# Reading an interface: a minibinder against an Enterobacteriaceae cytoplasmic protein

The target is a cytoplasmic protein from Enterobacteriaceae, or possibly one domain of it: MSIICFSSTSNTYFSEENIPAYKASGLWSNDFYALTDEEVDKYYMKTPPKGMYLGSSNGRIAWVCIPPPTQDDLISAANQEKKKRIDQANEHMNSRRWPGKAALGRLTGDELAQYNLWLDYLDALKAVDTSVAQNIACPIRKAIHIK

The starting design is a minibinder of 94 residues: SKQLDELKEKVRKKLEEQGGKFVKIEVAKEIIELVVEVVAKLNDKELKKAIKEIIGQLINLVKGAGEYIPIKLVKKYLKIIFARMKVAFEKENQ

Co-folded model of the target and the binder:
């Protein structure tokens, strides 16, 4: 059985025989250390306790808690989703040339009804307050029933 | 290899779409599925086994997480997985 090594930089264990491959790839770190027999029995190929992953404590392999997102992290994610949906709405309308058609009076019937719904959706998206990420509800695009 | 480059680009786009410090659990699972699909194409049993060991550690991270996983942790595992896949594919293309 190969000696098992752990790297705190990568939070992964490796067989010692694989170190030359990591060096050749340019992605290895100098912090590898060999695990003791006790550490192998506790951590190598073991399922972590719920809410934990492999990390380091006091310079040695240990189970560590997975950090939860902060409030700022949740707000950032909500802002990115809002931006993504706004961009998709604009792409949908622009790829169909609806703004130009509407300006020239060439958008009518079902297309005009769809354009109005997409504009309402866009307005609702822009009004979403993401400053409190908990319970953020993004608007749902309404479908028009056609036949 | 071309397969690896395509995988890296798909993964990069999925992570970029998260737009922050965290990855939704569903997206992390999608990334793992893409990685496993490409690893399955490797013929070298020893290299494949070593890559699967690191994939197993990423799967365990996902199993232990709630709705979100720190993107840094996911990227750490992916960096090593991709480095090992590069070596493996280069060996098979000789």
């Amino acid at each position: 059985m190969s000696i098992i090594c752990f790297s705190s930089t990568s939070n992964t264990y490796f067989s010692e025989e694989n170190i030359p491959a990591y060096k050749a790839s340019g992605l290895w770190s100098n912090d590898f250390y060999a695990l003791t027999d006790e550490e192998v029995d506790k951590y190598y190929m073991k399922t972590p306790p719920k809410g934990m992953y492999l990390g380091s404590s006091n310079g040695r392999i240990a189970w560590v808690c997975i950090p939860p997102p902060t409030q700022d992290d949740l707000i950032s994610a909500a802002n990115q989703e809002k931006k993504k949906r706004i961009d998709q709405a604009n792409e949908h309308m622009n790829s169909r040339r609806w703004p130009g058609k509407a300006a020239l009076g060439r958008l009518t019937g079902d297309e005009l009804a769809q354009y109005n719904l997409w504009l309402d959706y866009l307005d609702a998206l822009k009004a979403v307050d993401t400053s409190v990420a908990q319970n953020i509800a993004c608007p749902i695009r309404k479908a028009i029933h056609i036949k | 290899s071309k397969q690896l480059d395509e995988l890296k680009e798909k993964v990069r786009k999925k992570l970029e779409e998260q737009g922050g410090k965290f990855v939704k659990i569903e997206v992390a699972k999608e990334i793992i599925e893409l990685v496993v699909e490409v690893v399955a194409k490797l013929n070298d049993k020893e290299l494949k086994k070593a890559i699967k060991e690191i994939i197993g550690q990423l799967i365990n991270l996902v199993k232990g997480a709630g709705e979100y996983i720190p993107i840094k942790l996911v990227k750490k595992y992916l960096k090593i997985i991709f480095a090992r896949m590069k070596v493996a594919f280069e060996k098979e293309n000789q």

The site spans several parts of the target. A strand from N11 to S15 leads toward a short helix carrying A21, Y22, A24 and S25, with L27 just beyond it. A loop from Y44 to G51 runs into the strand bearing Y53, and a proline-rich stretch covers I66 to P69. The binder lays helices 3 and 4 across this surface, while its strands 1 and 2 meet the prolines.

All structures and outcomes here are computed rather than measured, so read every effect on binding as a prediction. Each trial makes a substitution in the incumbent, the best design so far, and is judged against it.

## 1. A50V

The A50V mutant looks like a step backward in predicted binding. On binder helix 3, A50 only grazes target N18, whereas valine rests against both N18 and Y22. More contact is therefore no guarantee of a better design. One possible reading is that a larger, wholly nonpolar group sits poorly beside the asparagine amide and tyrosine hydroxyl. Alanine stays.

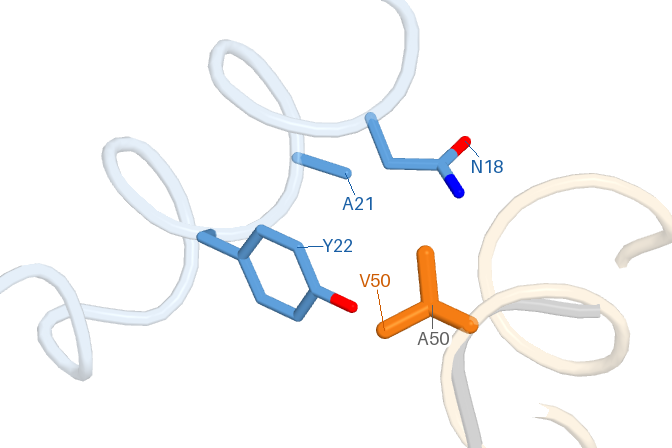
A50V near target N18, A21 and Y22, with the old binder laid onto the new pose, the old side chain in gray, the new one in orange and target residues in blue. These views use one predicted model apiece and draw its polar contacts as dashes; the discussion ignores those that don't recur across predictions.

## 2. Y68F

Y68F probably makes no difference to binding, according to the prediction. The tyrosine on binder strand 2 lies against target P69 and L74. Phenylalanine, the same ring without the hydroxyl, keeps only the L74 contact. Neither the hydroxyl nor this residue's contact with P69 seems to contribute much, and the incumbent stands.

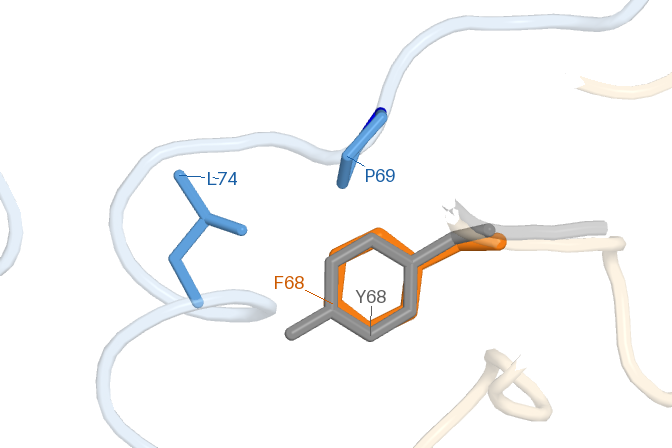
Y68F with target P69 and L74.

## 3. E53D

E53D on the binder leaves predicted binding flat against the incumbent. From helix 3, E53 leans on target Y13 and hydrogen-bonds to Y44. Aspartate keeps the charge but is a methylene shorter, and only brushes Y44 and M45. Binder Q57 also loses its contact with target T12, and binder Y77 its hydrogen bond to the target N11 backbone. These losses carry no evident cost, which the contacts do not explain. E53 is retained.

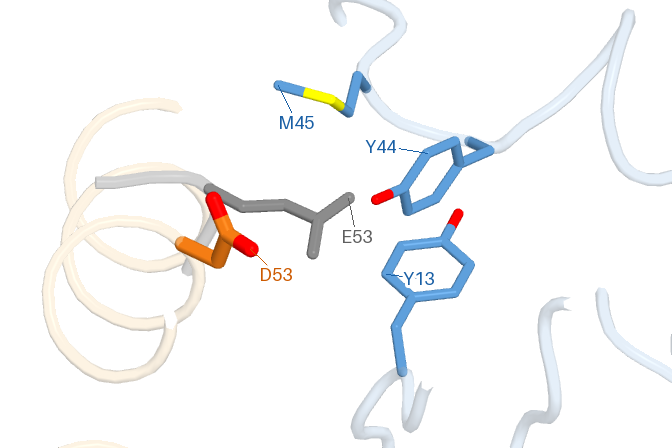
E53D with target Y13, Y44 and M45.

## 4. A50T

The model output for A50T is essentially unaltered binding. Threonine exchanges alanine's faint touch on target N18 for packing against Y22. Further along the helix, binder E53 loses its hydrogen bond to target Y44, and binder Q57 comes away from target T12 and Y13.

Threonine and valine are similar in size and branching, so bulk alone is unlikely to explain the setback with A50V. The hydroxyl may make the extra volume more acceptable in these partly polar surroundings. The incumbent keeps A50.

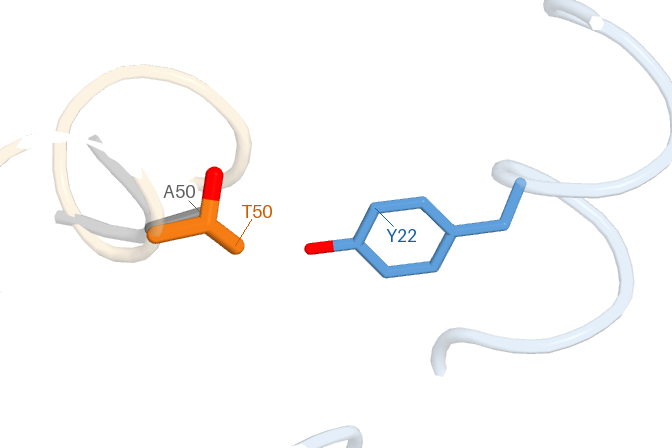
A50T beside target Y22, with the old binder laid onto the new pose.

## 5. K76Y

Let's talk about K76Y. It is predicted to hurt binding badly. On binder helix 4, K76 hydrogen-bonds to the backbone of target T9 and lies against S10. With tyrosine there, the binder cannot be placed reliably on the target, so there are no trustworthy new contacts to compare. A flexible lysine can bring its amine to backbone carbonyls, and a broad, rigid ring plausibly cannot fit this loop in the same way. The substitution is dropped.

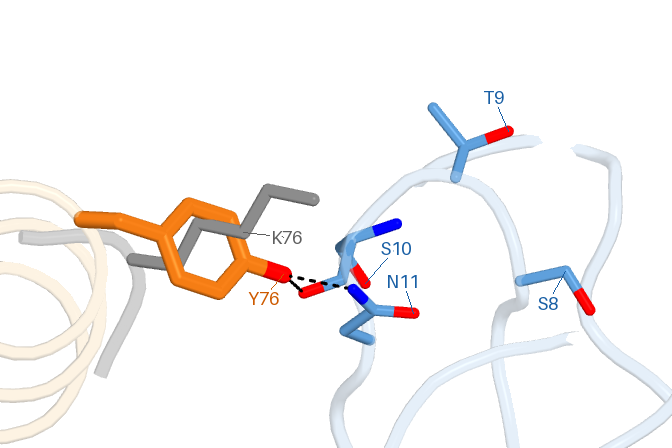
K76Y with target S8, T9, S10 and N11.

## 6. Y77A

The Y77A substitution spares predicted affinity for the target. Y77, on binder helix 4, hydrogen-bonds to the target N11 backbone and rests on T12. Alanine makes no lasting contact, while elsewhere binder K63 settles against target T47. Either that gain compensates or the tyrosine contributes less than its contacts suggest. With no advantage to the change, Y77 stays.

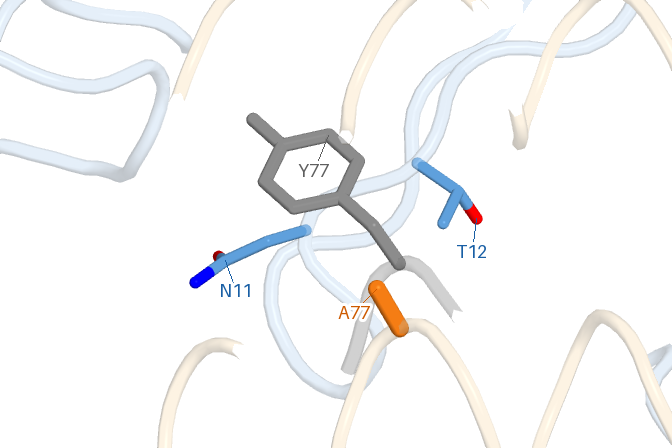
Y77A with target N11 and T12.

## 7. Y77D

Honestly, the Y77D mutant looks like a wash in the prediction. Like alanine, aspartate gives up the interactions with target N11 and T12, but this time nothing is gained elsewhere. That favors the view that the tyrosine is dispensable, even though its neighbor K76 is so sensitive to replacement by a ring. The incumbent is unchanged.

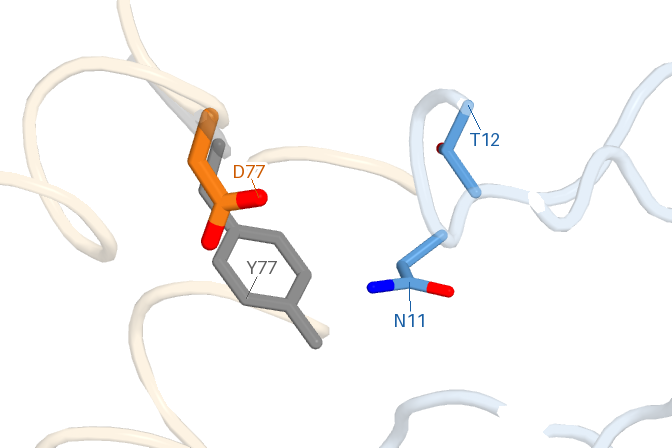
Y77D with target N11 and T12.

## 8. F22H

F22H probably leaves modelled binding where it is. On binder strand 1, F22 lies against target P68, P69 and D73, an example of the common pairing of aromatic rings with prolines. The smaller, more polar histidine keeps P69 and D73. Elsewhere, binder V87 gains target L27, binder Q57 loses target T12, and binder Y77 loses its bond to the target N11 backbone. The P68 contact appears optional, and F22 remains.

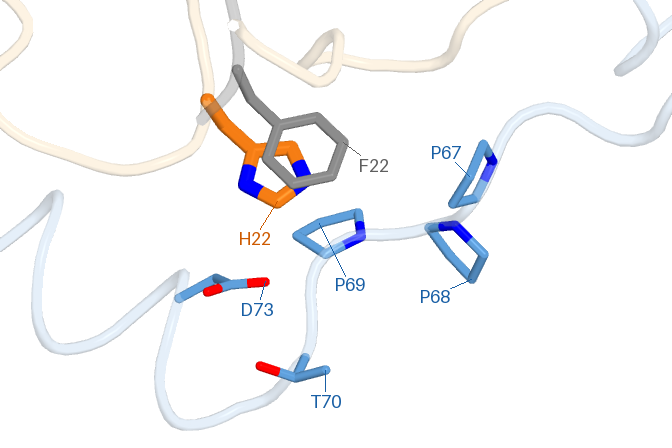
F22H with target P67, P68, P69, T70 and D73.

## 9. L61R

L61R on the binder sends predicted binding far below the incumbent's. L61 projects from helix 3 onto target Y53 and I66, whose ring and branched hydrocarbon suit a leucine. The arginine variant yields no dependable bound arrangement. A likely reason is that burying a long, charged side chain on this patch strips away its water without offering a countercharge. Leucine is kept.

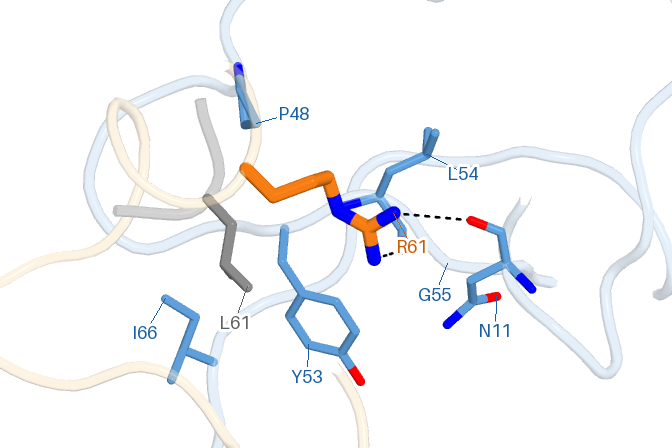
L61R with target N11, P48, Y53, L54, G55 and I66.

## 10. L73K

The model output for L73K is severely impaired binding. L73, on binder helix 4, also presses against target Y53, and with lysine in its place the binder's position becomes uncertain. Together with L61R, this suggests that the leucines form a hydrophobic anchor around Y53 that tolerates positive charge poorly. L73 stays, and the starting design is still the incumbent.

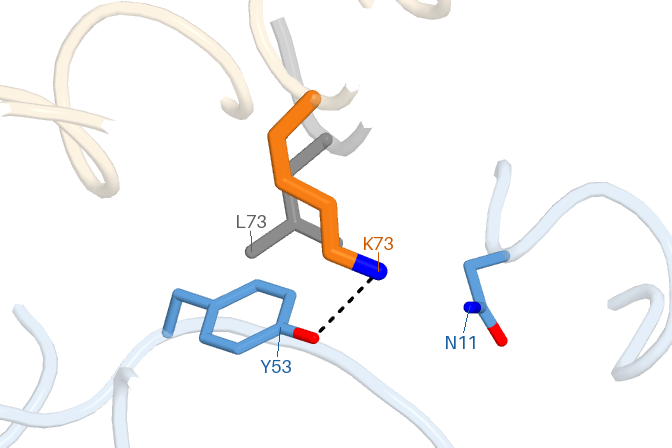
L73K with target N11 and Y53.

## 11. L47F

Let's talk about L47F. It is predicted to help binding. L47, on binder helix 3, has no persistent contact with the target, but phenylalanine reaches A21 and A24 on the short target helix. Alanines leave a low, nonpolar surface on which a ring can lie.

Binder E53 also gains packing against target F14 and S15 and a hydrogen bond to S15, so the benefit may extend beyond the ring itself. Binder K76 loses its bond to the target T9 backbone, suggesting that the loss of this bond alone would not account for the K76Y result. L47F is carried forward.

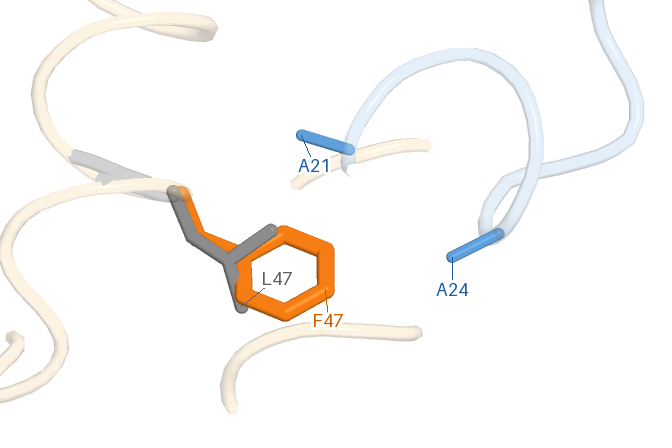
L47F beside target A21 and A24, with the old binder laid onto the new pose.

## 12. R84L

The R84L substitution boosts predicted affinity over the new incumbent. On binder helix 4, R84 touches target Y22 and S25. Leucine keeps those contacts and adds A21 and L27. Elsewhere, binder K76 gains a hydrogen bond to the target N11 backbone, while binder E53 loses its bond to target Y44.

The arginine makes no salt bridge to the target, so a compact hydrocarbon plausibly covers this largely nonpolar patch better, without the cost of partly burying a charge. The incumbent becomes L47F/R84L.

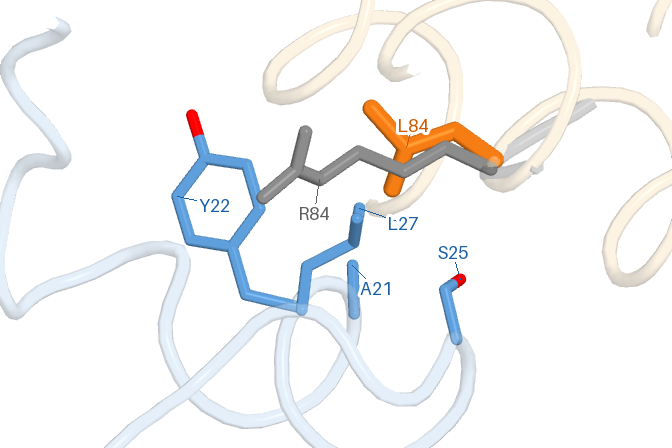
R84L with target A21, Y22, S25 and L27.

## 13. F47Y

Honestly, the F47Y mutant looks like a wash for computed binding. In the incumbent, binder F47 rests on target A21, and tyrosine does the same, although binder V87 loses its contact with target A24. The ring seems to be the useful feature, with the hydroxyl tolerated but adding nothing evident. F47 is kept.

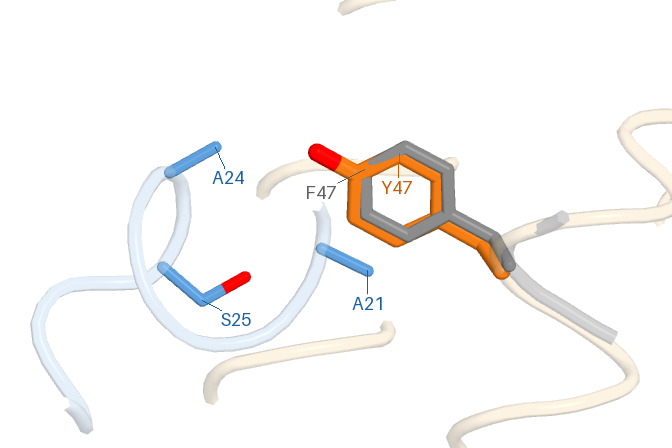
F47Y with target A21, A24 and S25.

## 14. G64S

G64S probably makes no difference to predicted binding. G64, on binder helix 3, forms a backbone-to-backbone hydrogen bond with target G51. Serine preserves it, touches P48 and adds a hydrogen bond to the M52 backbone. Meanwhile binder Y68 gains target L74, and binder L84 loses target S25. There appears to be room for a small side chain, but a new hydrogen bond may do little more than replace one made with water. Glycine stays.

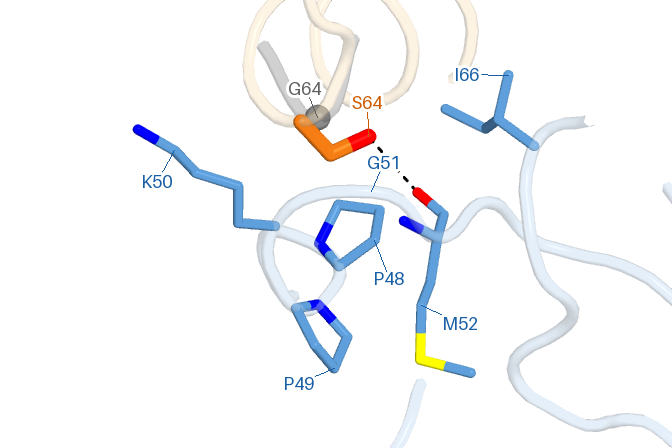
G64S with target P48, P49, K50, G51, M52 and I66.

## 15. F22I

F22I on the binder leaves computed binding level with the incumbent's. Isoleucine keeps the contacts with target P69 and D73 and trades P68 for A77. Salt bridges appear between binder E17 and target K84 and between binder K24 and target E81, and binder E53 regains its bond to target Y44. Salt bridges exposed to water are often worth little, which may be why these bring no gain. As with histidine, position 22 proves accommodating, and F22 is retained.

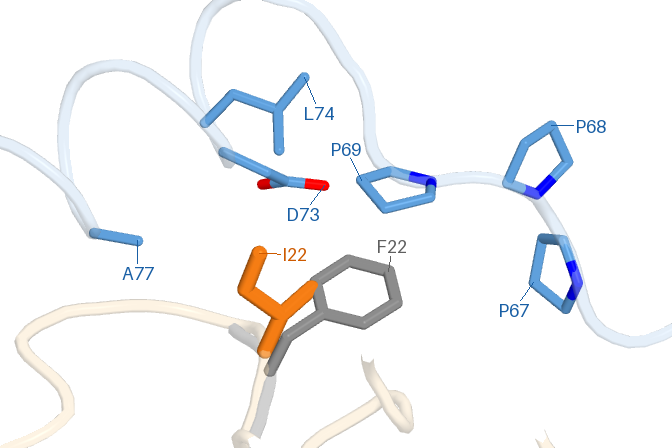
F22I with target P67, P68, P69, D73, L74 and A77.

## 16. Y77F

The model output for Y77F is about the same binding as before. In this incumbent, binder Y77 rests on target T12 without its earlier hydrogen bond to N11, and phenylalanine only skims T12. The result agrees with the alanine and aspartate trials in suggesting that little depends on this side chain. The substitution is not adopted.

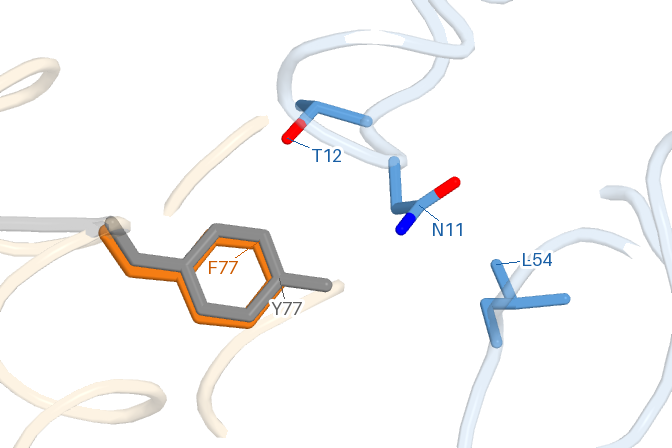
Y77F with target N11, T12 and L54.

## The resulting design and what the target favors

The best design is L47F/R84L, predicted to bind far better than the start and with a confidently modelled interface: SKQLDELKEKVRKKLEEQGGKFVKIEVAKEIIELVVEVVAKLNDKEFKKAIKEIIGQLINLVKGAGEYIPIKLVKKYLKIIFALMKVAFEKENQ

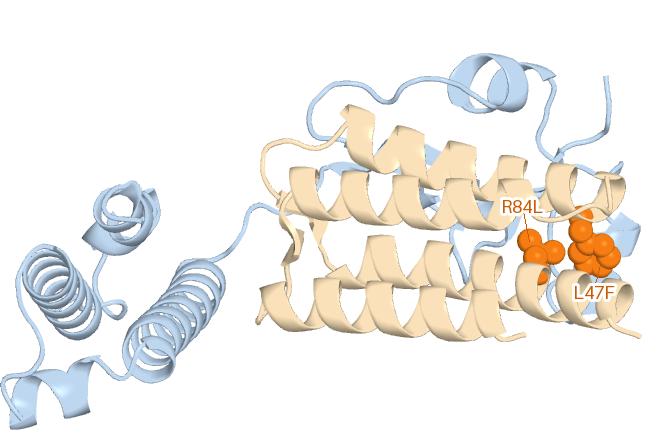
The whole final complex, with the target in pale blue, the binder in pale orange and the side chains introduced by L47F/R84L as orange spheres.

The predictions favor hydrophobic coverage of two target patches. Around target Y53, binder L61 and L73 appear to anchor the interface, and a positively charged replacement at either is heavily penalized. On the short target helix, the preference is for an aromatic ring at binder position 47, either phenylalanine or tyrosine, against A21, and for leucine over arginine at binder position 84, against A21, Y22, S25 and L27.

Polar contacts accompany these patches. In the final model, binder K76 hydrogen-bonds to the backbone of target S10 and N11, and lysine is strongly preferred there to tyrosine, the only alternative tried. Binder E53 hydrogen-bonds to target S15, N18 and Y22, although no trial tests that final network directly. Binder position 50 accepts alanine or threonine, and position 64 keeps its backbone bond to target G51 with glycine or serine. Binder positions 22, 68 and 77 tolerate every replacement tried, without benefit.

For this target, then, the predictions favor keeping the leucines at binder positions 61 and 73 and the lysine at 76, with a ring at 47 and a nonpolar side chain at 84. They argue against positive charge on the hydrophobic patches, tyrosine at 76 and valine at 50.